User: The target is an antitoxin from Gemmatimonadota, possibly just one domain of it.

Its sequence is: MSIFTTKQYDALERAVVDGKRISVLRSGKREVVVVPRRLRLTGGREIIEATHPTTGDRLDIYIDEIERFEVVE

The starting nanobody is: EVQLLESGGGEVQPGGSLRLSCAASGFTVSSYAMSWYRQAPGKQREWVSTIYDDGSTDYAESVKGRFTISRDNAKNTLYLQMSSLRAEDTAVYYCAKLRSKIGFANRERFIQYWGQGTLVTVKP

What is the site like?

Reply: It combines a target helix carrying Tyr9, Asp10, Glu13 and Val16 with strands and a loop spanning Arg37 to Glu49. All structures and outcomes here are computed, not measured, with binding judged by how a predictive model scores each interface. Numbering runs sequentially along each chain, not by an antibody scheme.

The binder's CDR2 loop offers aspartates to the target's Arg38 and Arg40. Its CDR3 loop sets hydrophobic side chains against the target's Tyr9, Val16 and Leu39, and arginines against Asp10, Glu13 and Glu46. Each mutant of the binder is compared with its parent, the best design so far.

User: What happens with tryptophan in place of Asp53 and leucine in place of Phe104?

Reply: The pair is predicted to impair binding. In the parent, Asp53 forms a salt bridge with target Arg38, and Phe104 fills a patch including target Tyr9, Leu39 and Ile63. The mutant cannot be placed reliably, so its contacts are unknown and the parent stays.

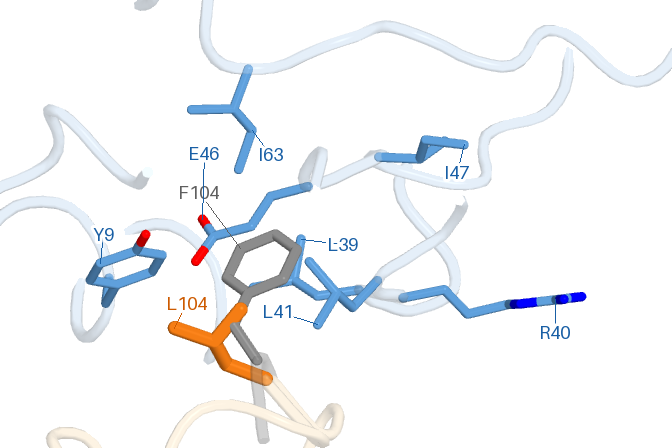
Leucine (orange) in place of Phe104 (gray), with target residues in blue, including Tyr9, Leu39 and Ile63. Dashes in these pictures mark polar contacts in a single prediction; the text follows the consensus of the predictions, so the two can differ.

User: And those two mutations plus proline in place of Ser100?

Reply: This is a predicted gain, and it becomes the parent. Trp53 lies against target Arg38 and Arg40, Leu104 covers part of the phenylalanine's patch, and binder Lys101 gains a backbone hydrogen bond with target Leu39. Only the proline separates this mutant from the previous one. It makes no lasting target contact, where serine grazes Glu13, so it may help by shaping CDR3.

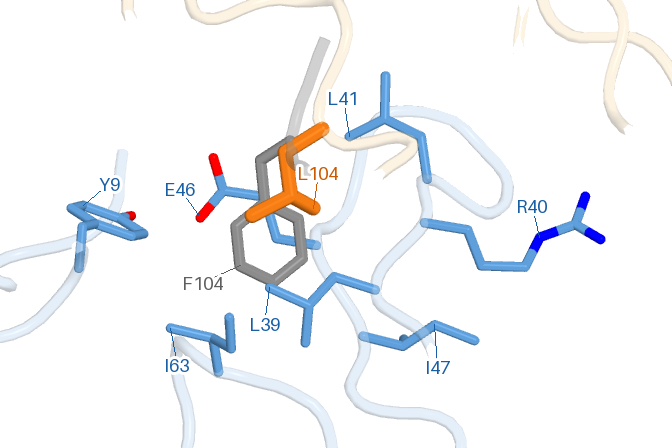
Leucine in place of Phe104, near target Tyr9, Leu39, Arg40 and Glu46.

User: What about aspartate in place of Ser56 and histidine in place of Asn106?

Reply: The mutant is superior by the score, and both mutations carry forward. At position 56, a hydrogen bond to target Arg40 becomes a salt bridge. His106 still touches target Leu41 but lacks the asparagine's hydrogen bond to Glu46. Charge pairing is a plausible cause, though neither mutation is tested alone.

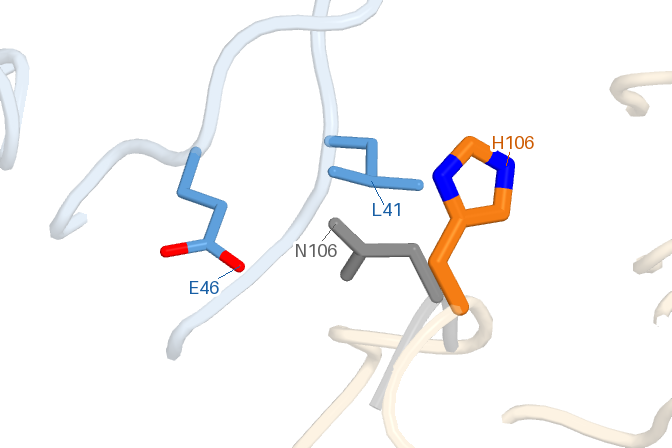
Histidine in place of Asn106, beside target Leu41 and Glu46.

User: Aspartate in place of Trp53, with asparagine in place of Arg107?

Reply: The predicted loss is large. Asp53 regains its salt bridge to target Arg38 at the expense of the tryptophan's packing. Arg107 hydrogen-bonds to target Tyr9 and pairs with Glu46, whereas the shorter, neutral asparagine only brushes Tyr9.

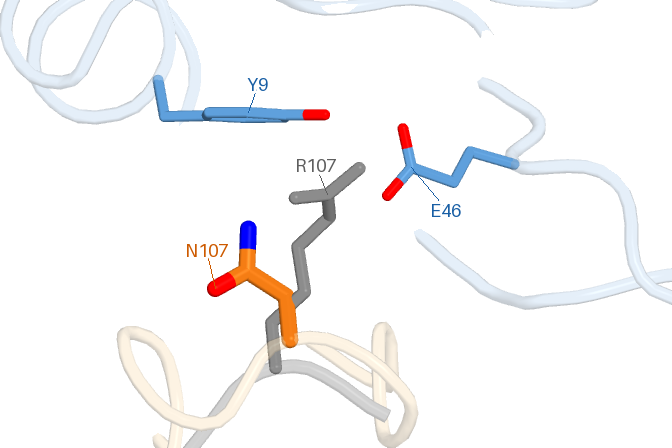
Asparagine in place of Arg107, with target Tyr9 and Glu46.

User: How about phenylalanine in place of Lys101, and tyrosine in place of both Ile102 and Arg107?

Reply: Together they are predicted to be very harmful. In the parent, Lys101 bonds to the backbone of target Leu39, Ile102 rests on target Glu13 and Leu39, and Arg107 pairs with target Glu46. No dependable complex emerges, so crowding and lost charge are only possible explanations.

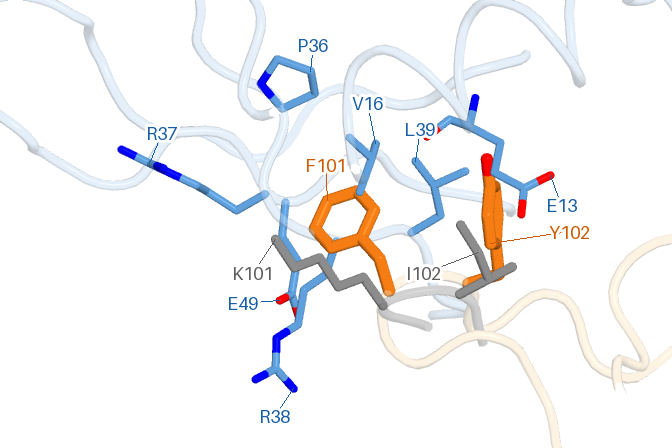
Phenylalanine in place of Lys101 and tyrosine in place of Ile102, overlaid on the parent's pose near target Glu13, Val16 and Leu39.

User: Glutamine in place of Tyr52?

Reply: It is predicted to improve binding and is kept. Glutamine preserves the contact with target Arg40 and adds a hydrogen bond to the backbone of Leu41, which binder Trp47 and Asp58 now touch again. A slimmer polar side chain may fit this strand better.

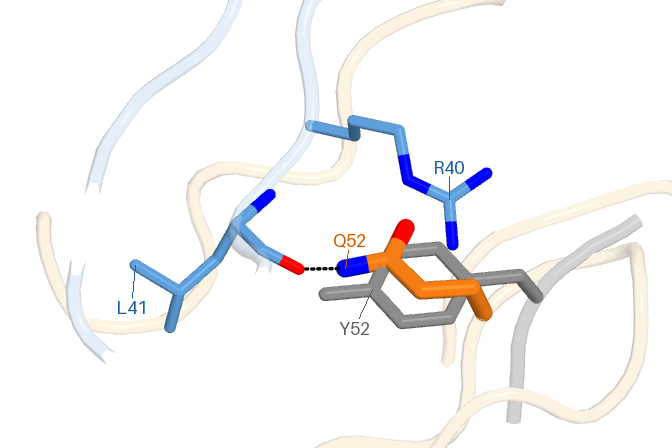
Glutamine in place of Tyr52, beside target Arg40 and Leu41.

User: Lysine in place of Asp58 and glutamine in place of Arg107?

Reply: This mutant is far inferior by the score, with no trustworthy placement. It reverses the charge of a side chain that bonds to the backbone of target Gly43 and Gly44, and removes the charge facing Glu46. Either could be responsible.

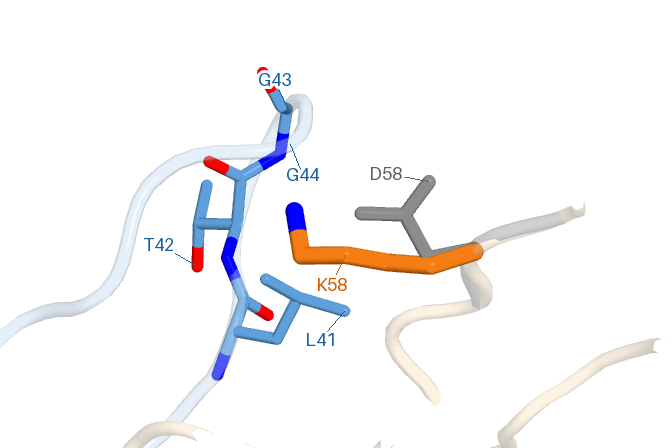
Lysine in place of Asp58, overlaid on the parent's pose near target Leu41 through Gly44.

User: What does tyrosine in place of Ile102 do alone?

Reply: It brings a large predicted loss. Isoleucine sits between target Glu13 on the helix and Leu39 on the strand. The mutant's position is uncertain, but the ring may be too bulky for that space.

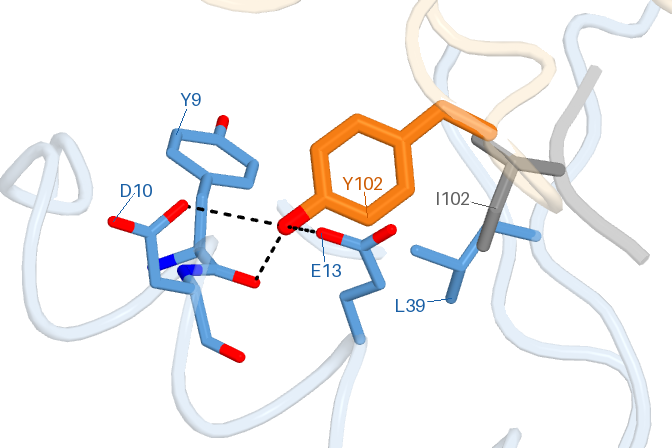
Tyrosine in place of Ile102, with target Tyr9, Asp10, Glu13 and Leu39.

User: And glutamine in place of Gly103?

Reply: Binding is predicted to suffer badly. The backbone hydrogen bond to target Leu39 survives, while binder Gln52 and Asp58 lose packing on target Arg40 and Leu41, and other contacts appear on the helix. These shifts do not clearly explain the drop; the loop may need glycine's flexibility.

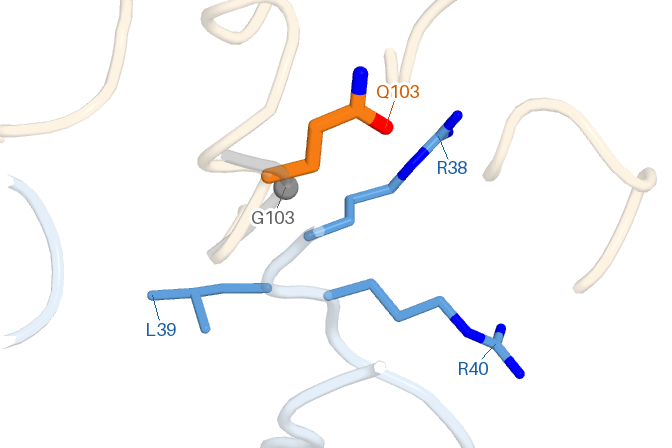
Glutamine in place of Gly103, alongside target Arg38, Leu39 and Arg40.

User: Suppose tyrosine returns in place of Gln52, and aspartate in place of Trp53?

Reply: That is predicted to impair binding severely. Tyr52 keeps the glutamine's contacts, while Asp53 trades packing on target Arg38 and Arg40 for a salt bridge to Arg38. The broad ring may suit these arginines better than another charge, though the two mutations are not separated here.

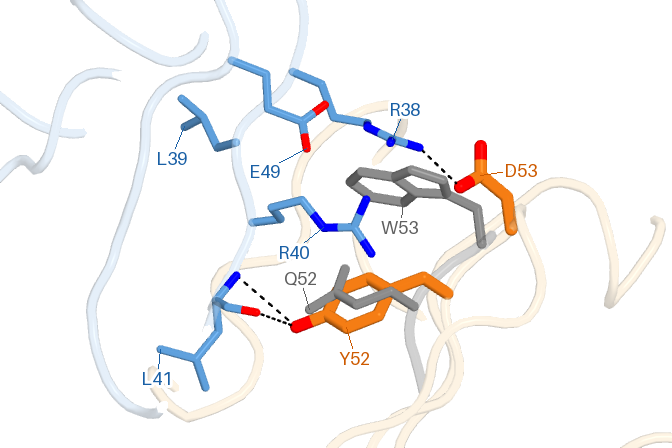
Tyrosine in place of Gln52 and aspartate in place of Trp53, near target Arg38, Arg40 and Leu41.

User: Asparagine in place of Asp58?

Reply: It is predicted to be harmless but no better, so the parent stays. Asparagine still touches target Leu41 but loses the hydrogen bonds to Gly43 and Gly44, suggesting that they contribute little.

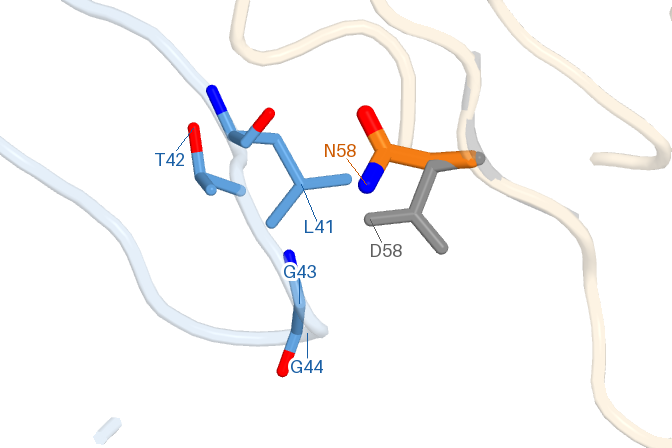
Asparagine in place of Asp58, by target Leu41 through Gly44.

User: Phenylalanine in place of Val29 and glycine in place of Leu98?

Reply: The pair is predicted to be helpful and gives the new parent. Neither position has a steady target contact before or after. Elsewhere, binder Asp56 gains a hydrogen bond to target Thr42, and binder Ile102 and Leu104 reach target Val16 and Leu41, respectively. The effect is probably indirect, through loop shape.

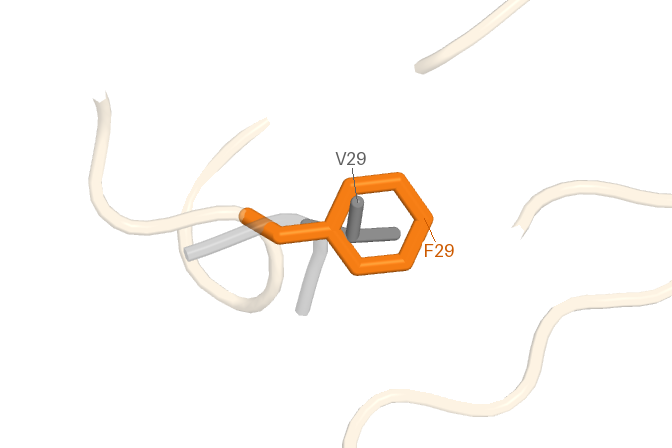
Phenylalanine in place of Val29, with no target residue close enough to draw.

User: What about glutamate in place of Asp54 and valine in place of Arg109?

Reply: A large predicted loss follows, with no reliable complex. In the parent, Asp54 pairs with target Arg40, while Arg109 lies on target Tyr9 and pairs with Asp10. Glutamate lengthens the first side chain, and valine cannot replace the second salt bridge.

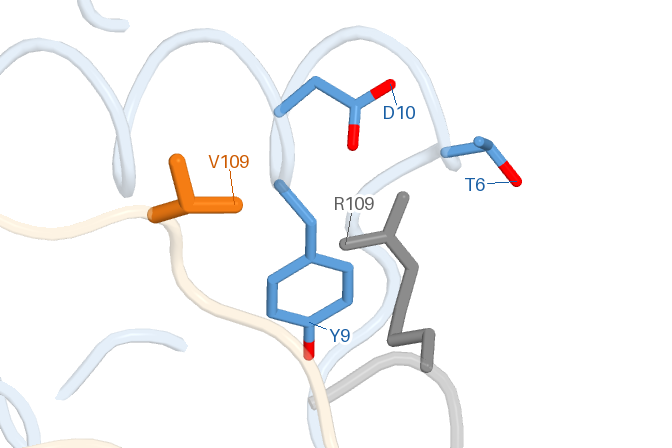
Valine in place of Arg109, overlaid on the parent's pose near target Thr6, Tyr9 and Asp10.

User: Tryptophan in place of Ile102 and isoleucine in place of His106?

Reply: By the score this is much inferior, and its placement is unresolved. Tryptophan may overfill the space Ile102 occupies among target Glu13, Val16 and Leu39. Isoleucine also cannot supply the hydrogen bond that His106 makes to target Glu46 in this parent.

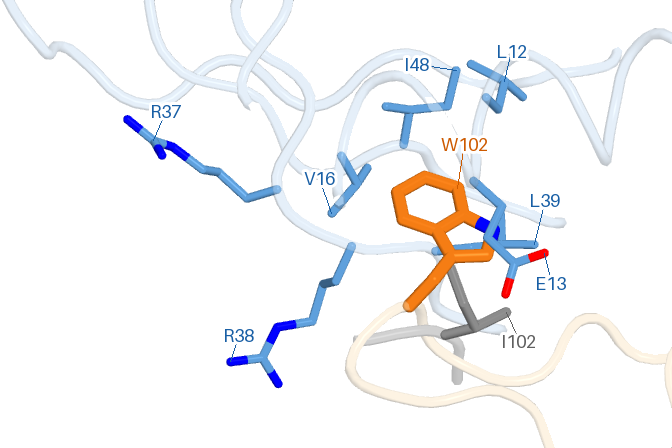
Tryptophan in place of Ile102, near target Glu13, Val16 and Leu39.

User: Asparagine in place of Asp54 and proline in place of Arg109?

Reply: These are predicted to be very harmful. They remove the charges that pair with target Arg40 and Asp10, and proline may also distort CDR3. There is no credible pose to show which matters more.

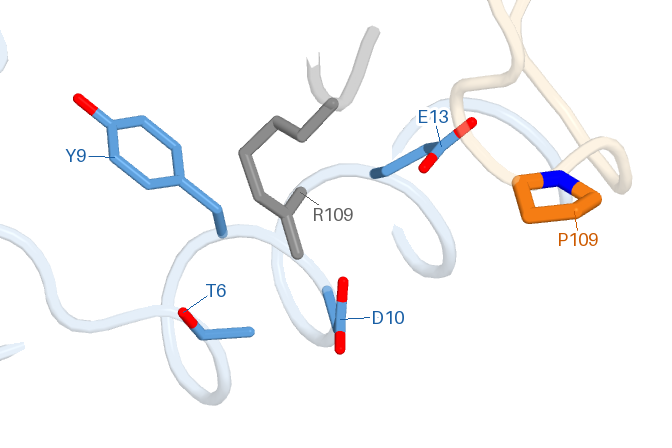
Proline in place of Arg109, overlaid on the parent's pose near target Tyr9, Asp10 and Glu13.

User: Lysine in place of Arg99?

Reply: Predicted binding is essentially unchanged, and arginine stays. Lysine loses the packing on target Glu13 but keeps the salt bridge, so a positive charge seems sufficient.

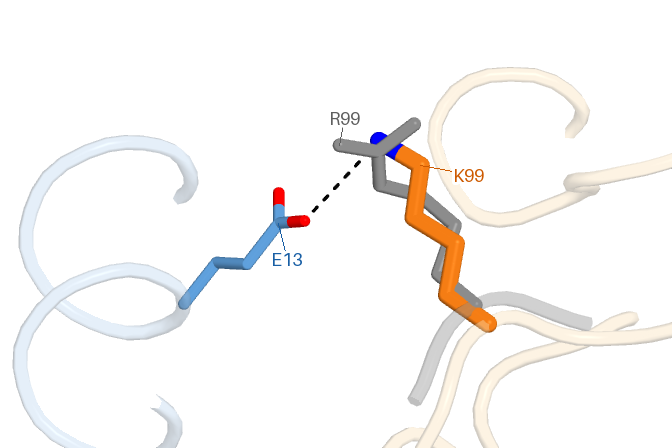
Lysine in place of Arg99, facing target Glu13.

User: Glutamate in place of Asp54, tryptophan in place of Lys101 and leucine in place of Ile102?

Reply: The combination is predicted to impair binding sharply. Glu54 hardly reaches target Arg40, losing the salt bridge. Trp101 keeps the backbone bond but shifts from target Val16 to Arg38, while Leu102 retains the isoleucine's partners. The lost bridge is one plausible cause.

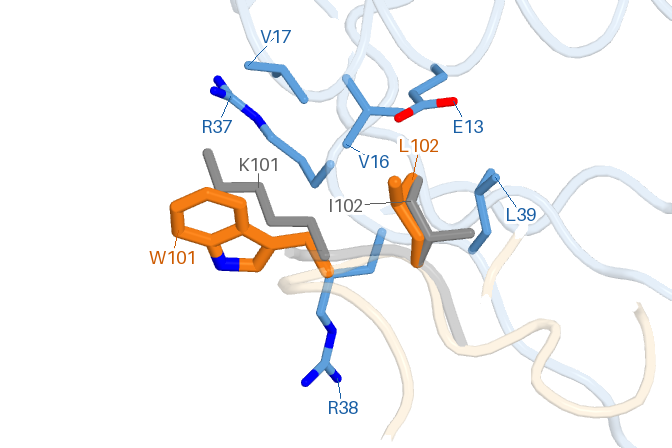
Tryptophan in place of Lys101 and leucine in place of Ile102, near target Glu13, Val16, Arg38 and Leu39.

User: Valine in place of Gln52 and phenylalanine in place of Lys101?

Reply: This is a large predicted loss. Phe101 touches more of the target than lysine does, including Leu12 and Glu13, but Val52 gives up the contact with target Arg40 and the hydrogen bond to Leu41. The extra packing apparently does not compensate.

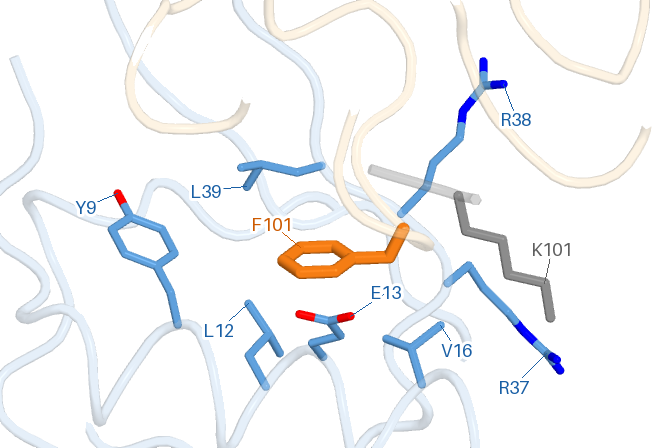
Phenylalanine in place of Lys101, among target Leu12, Glu13, Val16, Arg38 and Leu39.

User: Which design is best overall?

Reply: It is the one carrying Phe29, Gln52, Trp53, Asp56, Gly98, Pro100, Leu104 and His106. It is far superior to the start by the score, with a confidently predicted interface.

Its sequence is: EVQLLESGGGEVQPGGSLRLSCAASGFTFSSYAMSWYRQAPGKQREWVSTIQWDGDTDYAESVKGRFTISRDNAKNTLYLQMSSLRAEDTAVYYCAKGRPKIGLAHRERFIQYWGQGTLVTVKP

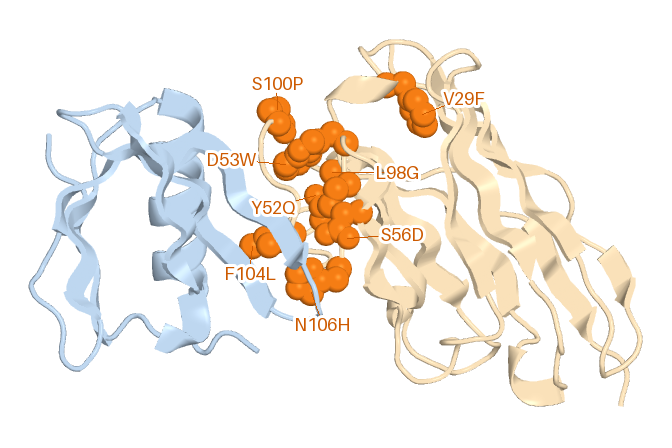
The final complex, with the target pale blue, the binder pale orange and side chains that differ from the start as orange spheres.

User: What does this target want from a binder?

Reply: In CDR2, the predictions favor short acidic side chains at 54 and 56 around target Arg40, tryptophan at 53 across target Arg38 and Arg40, and glutamine at 52 reaching the backbone of target Leu41.

In CDR3, they favor backbone pairing of Lys101 and Gly103 with target Leu39, aliphatic side chains at 102 and 104, and proline at 100, probably for shape. Positive charges at 99, 107 and 109 meet target Glu13, Glu46 and Asp10, while binder His106 and Phe110 cover target Leu41 and Tyr9.

The binder appears to tolerate asparagine at 58 and lysine at 99. The predictions argue against large rings at 102 and glutamine at 103. Aromatics at 101 and replacements of Asp54, Arg107 or Arg109 also look unfavorable, although that evidence comes only from combined mutations.